# Tuning a minibinder for an Entotheonella ACT domain-containing protein

Our target is an ACT domain-containing protein from Entotheonella.

Target sequence: MSCILRIILNSVNSLDEFKSIFSDNNIEIRHLNSDKSKYVILLEFNENIILDTLESYIEANQSDIISYRFIISIDTEYDTRIIDVPDNVVEAIRRLGGDVRFKYTFIDEDMDEDMDES

Starting binder: NYDEDNPDEPGTVTPKIEFPKVKTFLIEEDEDYKVYLPVDTYKDKDGKYKMRLTITRKRKPKQ

A model of the two together, with the target as the first chain:
Amino acid sequence: MSCILRIILNSVNSLDEFKSIFSDNNIEIRHLNSDKSKYVILLEFNENIILDTLESYIEANQSDIISYRFIISIDTEYDTRIIDVPDNVVEAIRRLGGDVRFKYTFIDEDMDEDMDES
Amino acid sequence: NYDEDNPDEPGTVTPKIEFPKVKTFLIEEDEDYKVYLPVDTYKDKDGKYKMRLTITRKRKPKQ
């Protein structure tokens, strides 16, 4: 299970501030594919994220933030998996709000079993 | 020849997160399988907010 916070910005000043504050975090920065005047930040959400810092950045740059979204990715080799979302991710979603998107992949090791009739 | 409520996008879902509880979703259906992603949000006994995901793939009857 992984979690990424995706932030879309319309300001290079807000982008540069993000880079400065979160320089020690794992971030990826791109232009938005549908509108190259906008920036996309992908922040890997892990135990090193300081929520007070992230919340302060969002509040200070609210006018330049178009949107932000949590993206939770799940892989499983089983037909059923139960996942408890890490407490810091749950707290971030609760404090920051925004949309949560779930992505999933079922990993099939034996395709013959998937094609059998039961 | 598929008879289902279509999800917005295969392999993804964007529920609105409301505490304390979010309902089960059918998020994908094809010829062989149905996929569900119930998201359960709740407070534990210490008042902490929790989130539990259950991803389930069920094989459809062939007859």

Every structure and outcome here is a computed prediction, plausible but unverified by measurement.

## 1. K62H

Once K62H is introduced, the predicted interaction persists essentially unaltered. Neither lysine nor histidine in this binder loop holds on to the target. Binder Glu4 gains a backbone hydrogen bond to target Arg6, but the starting design remains our best so far, the incumbent.

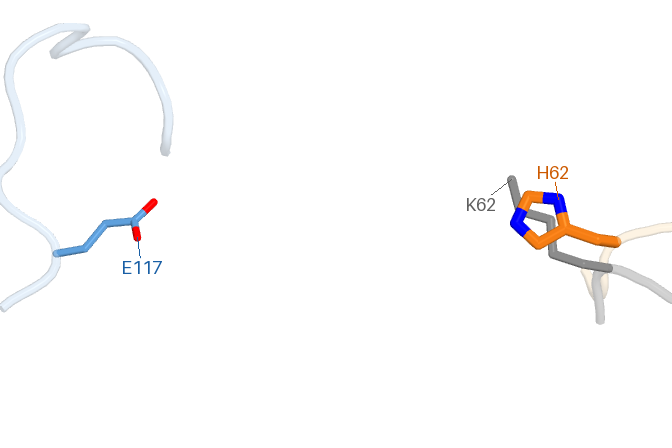
K62H, with the old side chain in gray, the new one in orange and target Glu117 in blue. Each close-up shows one of several predicted models, with close polar atoms joined by dashes; a bond that most other predictions lack is treated as absent in the text.

## 2. T14Y

Here's my read on T14Y: probably no real difference in predicted affinity. In the binder's first strand, threonine rests against target Asp99, whereas tyrosine meets target Phe102 and pairs backbones with Val100. Neighboring binder residues Gly11 and Thr12 lose contacts, so perhaps the changes cancel. We keep threonine.

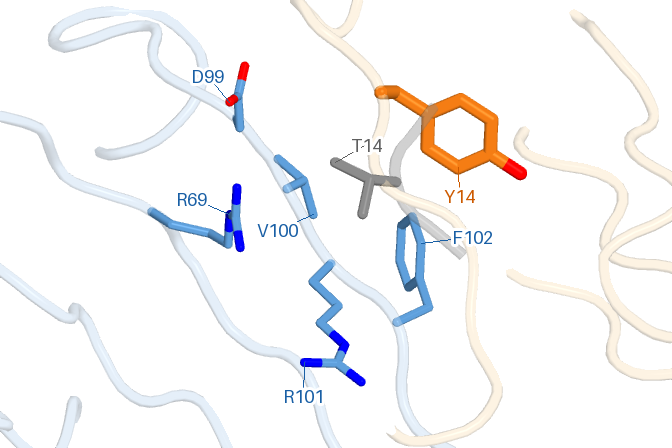
T14Y beside target Arg69 and Asp99 through Phe102.

## 3. I55D

With I55D, the binder's computed affinity falls. Ile55, in its fourth strand, lies against target Arg81, Tyr104 and Phe106. Aspartate keeps the backbone hydrogen bond to Arg81 but loses Phe106; the binder shifts, and backbone pairing around its first strand is lost. I suspect a charge is costly beside these aromatic rings. The incumbent stays.

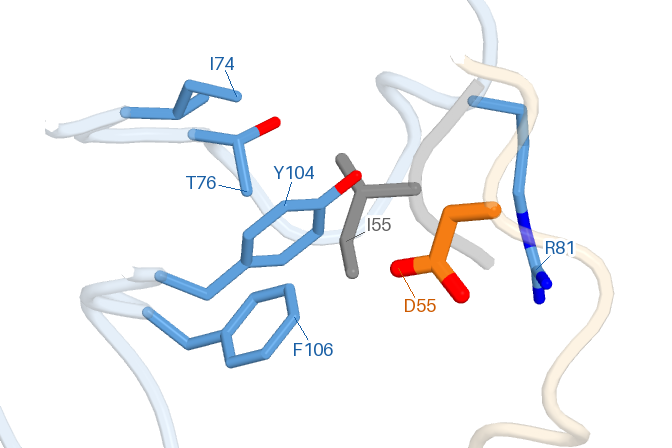
I55D with target Arg81, Tyr104 and Phe106.

## 4. D8P

Once D8P is in place, modelled binding is much the same. The aspartate in this binder loop has no lasting partner, and proline only grazes target Arg101, which binder Thr12 stops touching. Little seems to depend on this side chain, and we leave the substitution behind.

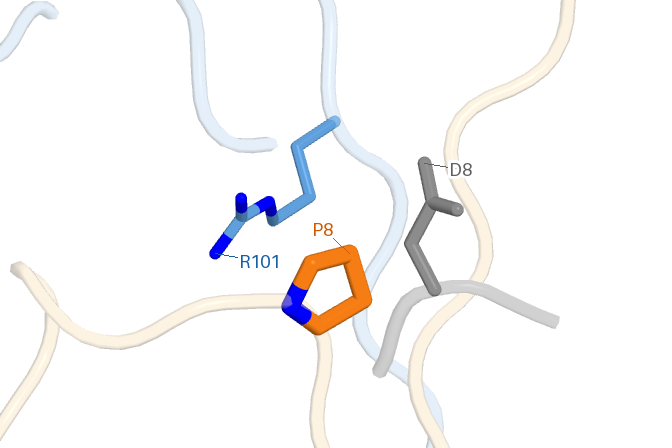
D8P near target Arg101, with the old binder overlaid on the new pose.

## 5. I17K

My read on I17K: probably a loss in predicted affinity. Binder Ile17 reaches from a loop to target Val100, a hydrophobic contact that lysine does not replace. Binder Gly11 and Thr12 lose contacts too. This spot appears to prefer a nonpolar partner, and isoleucine stays.

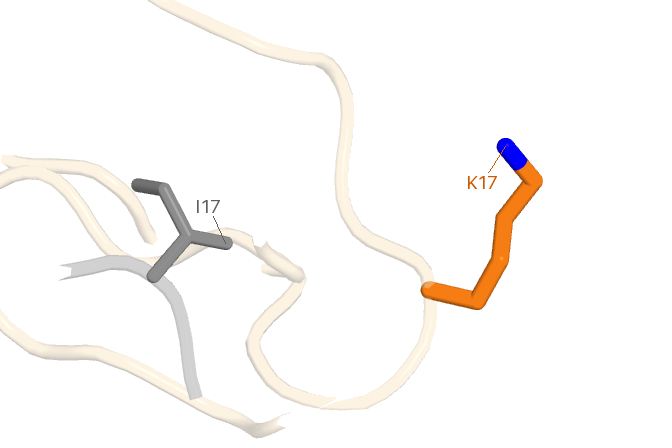
I17K, with the old binder overlaid on the new pose and no target residue close enough to draw.

## 6. I55K

With I55K, expected affinity falls. Isoleucine sits against target Arg81, Tyr104 and Phe106, but with lysine the binder cannot be placed reliably, so we have no new contacts to compare. Both charges have now fared worse here, suggesting that the site disfavors charge of either sign. The incumbent holds.

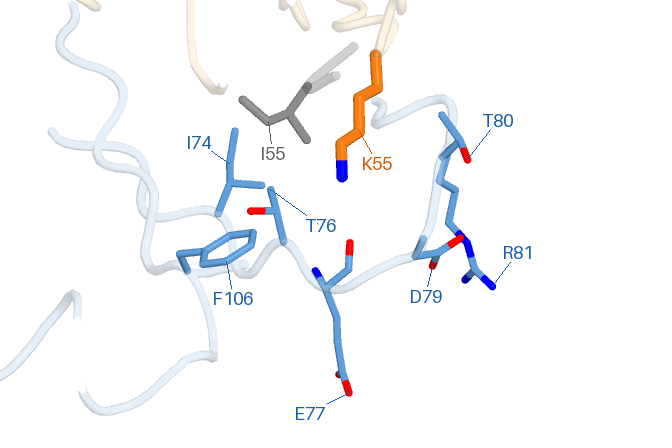
I55K among target residues including Asp79, Arg81 and Phe106.

## 7. I55A

Once I55A is introduced, the predicted interaction strengthens. Alanine preserves the backbone bond to target Arg81 and still touches Tyr104, though no longer Phe106. Binder Ile27 gains target Phe102, while binder Thr14 and Glu28 lose contacts. My inference is that a small, uncharged side chain lets the strand settle more comfortably. This is our new incumbent.

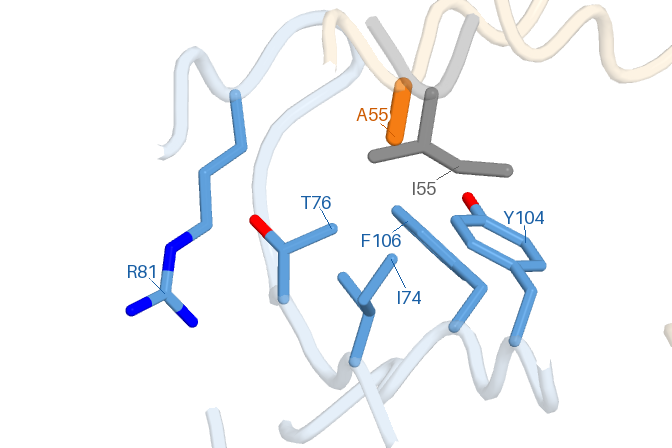
I55A with target Arg81, Tyr104 and Phe106.

## 8. R57D

Here's my read on R57D: probably a large loss in computed affinity. Arg57, in the binder's fourth strand, holds target Asp79 through a salt bridge and a backbone hydrogen bond, and leans on Phe106. Aspartate keeps none of this, plausibly because it is shorter and repels Asp79. We keep arginine.

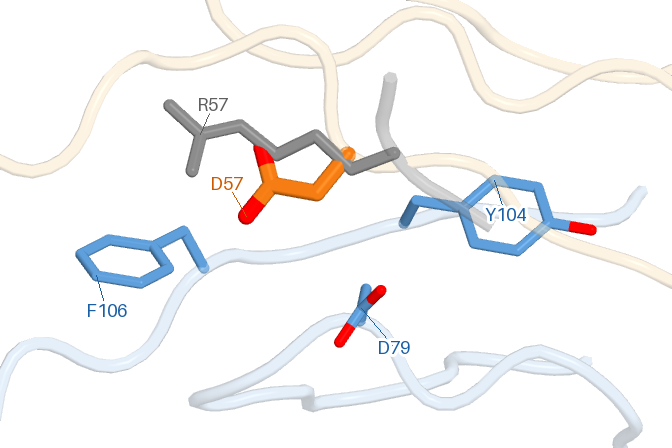
R57D beside target Asp79, Tyr104 and Phe106.

## 9. F19K

With F19K, predicted affinity falls sharply. Phe19 extends from a binder loop onto Val90 and Arg94 of a target helix. Lysine finds no stable contact, and the binder shifts. The ring probably covers nonpolar surface that a positive side chain suits poorly, especially beside arginine. Phenylalanine stays.

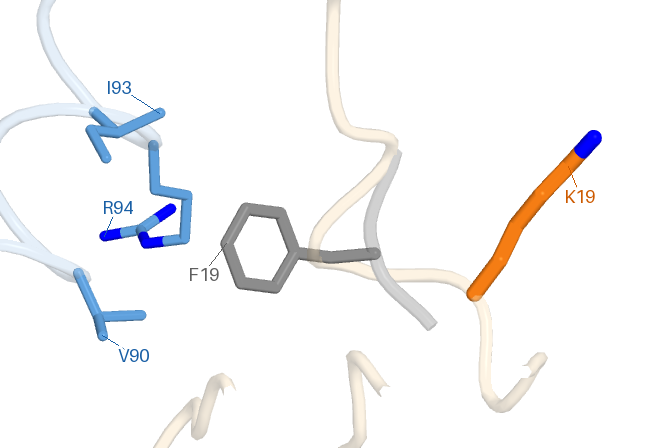
F19K with target Val90, Ile93 and Arg94.

## 10. Y49F and L53D

Once Y49F and L53D are introduced, the modelled interaction weakens greatly. In the incumbent's fourth strand, Tyr49 touches target Arg94, while Leu53 nestles among target Ile74, Val85 and Phe102 and pairs backbones with Ile83. The variant has no trustworthy placement. Burying aspartate is my suspected cause, but this round cannot separate the substitutions. Neither is kept.

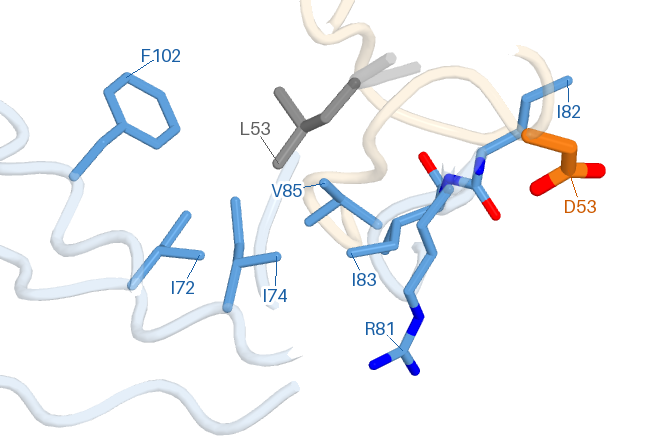
L53D near target Ile74, Ile83, Val85 and Phe102, with the variant overlaid on the earlier pose.

## 11. K50R

My read on K50R: probably a loss in predicted affinity. At this position in the binder's fourth strand, lysine and arginine both form a salt bridge with target Asp87, so the contacts don't explain the result. We keep lysine.

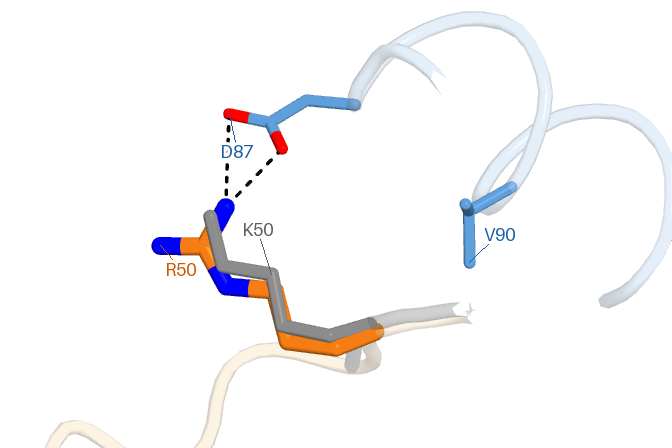
K50R beside target Asp87 and Val90.

## 12. E9N and K50L

With E9N and K50L, computed affinity falls. The binder's loop residue Glu9 forms salt bridges with target Arg101 and Lys103, as binder Lys50 does with target Asp87. Their neutral replacements merely brush those partners, and hydrogen bonds from binder Asn6, Gly11 and Thr12 disappear. Lost charge pairing is a reasonable explanation, though we can't apportion it. The incumbent stands.

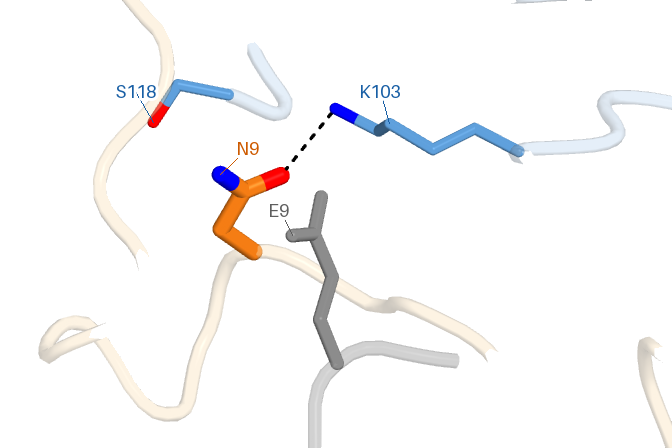
E9N with target Lys103 and Ser118, the old binder overlaid on the new pose.

## 13. M51K

Once M51K is introduced, predicted binding weakens severely. Met51, in the binder's fourth strand, pairs backbones with target Val85 and lies against Val85 and Val90. The lysine variant's binding arrangement is too uncertain to read. Its charged tip presumably suits those valines poorly, and methionine stays.

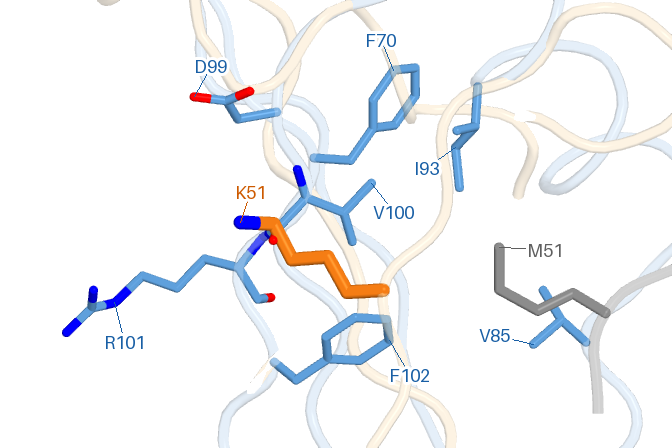
M51K near target Val85, Ile93 and Phe102, with the variant overlaid on the earlier pose.

## 14. P15V

Here's my read on P15V: probably a gain in modelled affinity. Both residues touch target Phe102 from the binder's first strand, but valine adds a backbone hydrogen bond with target Val100. Proline lacks an amide hydrogen to donate, so replacing it plausibly extends the strand pairing. Binder Thr14 also regains target Asp99. P15V joins the incumbent.

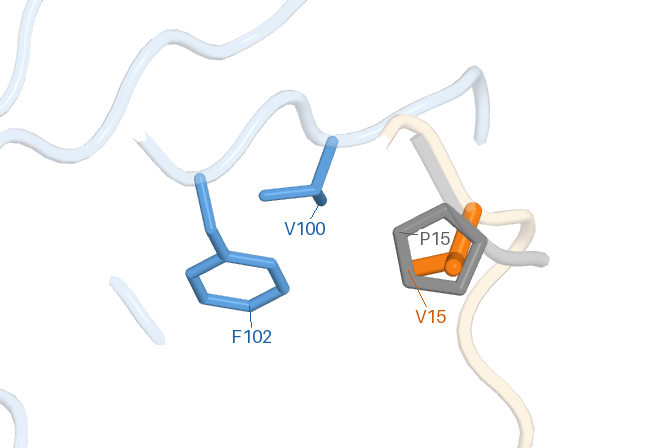
P15V beside target Val100 and Phe102.

## 15. P20G and T56I

With P20G and T56I, predicted affinity rises. Position 20, in the binder's second strand, has no steady partner before or after, and position 56, in the fourth, only skims target Asp79 and Thr80 either way. Binder Phe19 newly reaches target Ile93, perhaps through a small backbone adjustment, but the contacts single out neither substitution. Both are carried forward.

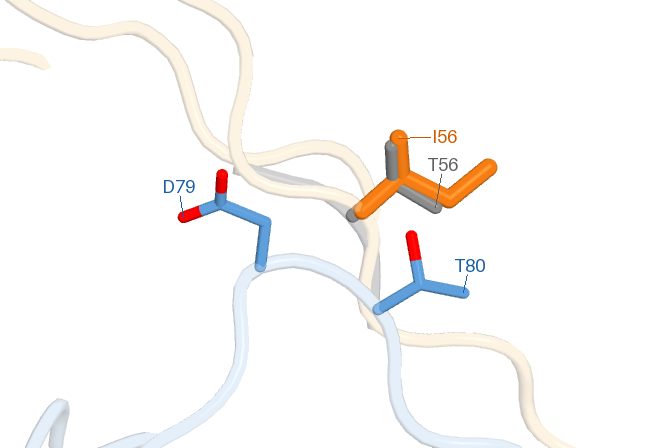
T56I beside target Asp79 and Thr80.

## 16. N6E and V15T

Once N6E and V15T are introduced, the computed interaction is about as strong as before. In the binder's opening loop, Asn6 makes a backbone hydrogen bond to target Arg101; glutamate instead forms salt bridges with target Arg6 and Arg69. Binder Tyr2 loses contacts, possibly offsetting that gain. Threonine preserves valine's contacts with target Val100 and Phe102. The incumbent stays.

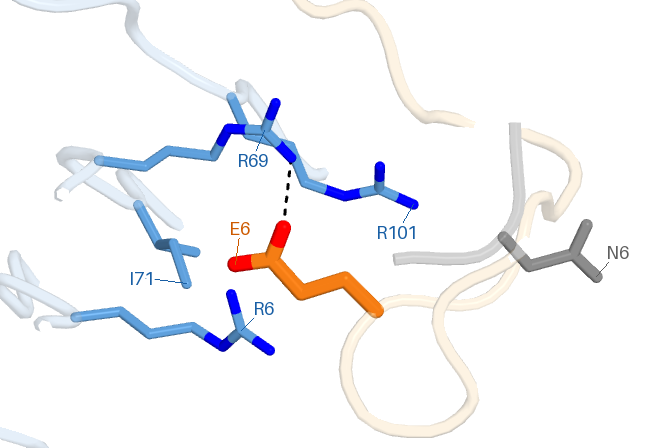
N6E with target Arg6, Arg69, Ile71 and Arg101, the old binder overlaid on the new pose.

## 17. K16M and Y49L

My read on K16M with Y49L: probably no real difference in predicted affinity. The binder's loop residue 16 trades a salt bridge with target Asp99 for packing against Gly98 and Asp99. Binder Leu49 keeps tyrosine's contact with target Arg94 and adds Val90, which binder Phe19 relinquishes. These exchanges may balance, and neither substitution is kept.

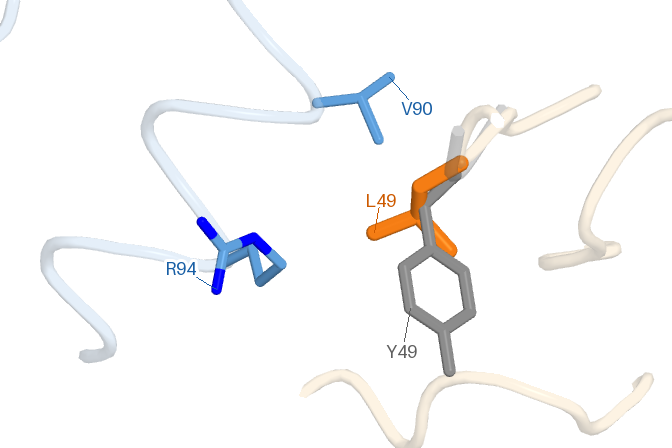
Y49L beside target Val90 and Arg94.

## What this target wants

The best design carries I55A, P15V, P20G and T56I, and is predicted to bind far better than the start.

Final binder: NYDEDNPDEPGTVTVKIEFGKVKTFLIEEDEDYKVYLPVDTYKDKDGKYKMRLTAIRKRKPKQ

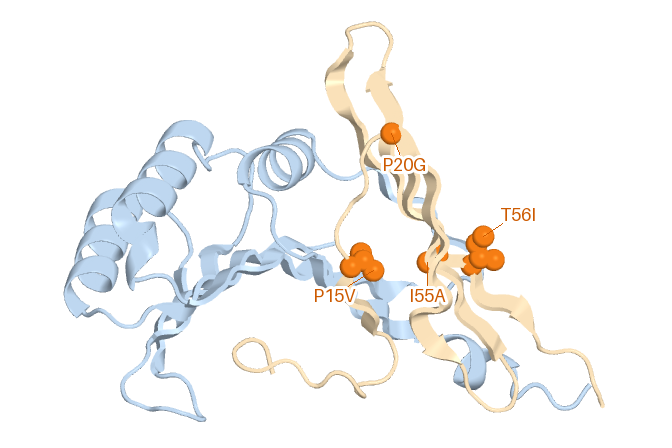
The final complex, with the target pale blue, the binder pale orange and side chains that differ from the start as orange spheres.

The predictions favor a binder that pairs backbones with two target stretches, Val100 to Tyr104 and Asp79 to Val85, and covers the nearby nonpolar surface. That means hydrophobic side chains at binder positions 17, 19, 51 and probably 53, facing target Val85, Val90, Ile93, Val100 and Phe102. Binder position 55 does best with a small, uncharged residue, and position 15 appears to want a backbone that can donate a hydrogen bond.

Around that core, the predictions favor complementary charges: binder Arg57 against target Asp79 and, less certainly, binder Lys50 against target Asp87 and binder Glu9 against target Arg101 and Lys103. They disfavor charge in the hydrophobic core or at position 55, charge reversal at 57, and even the conservative swap to arginine at 50.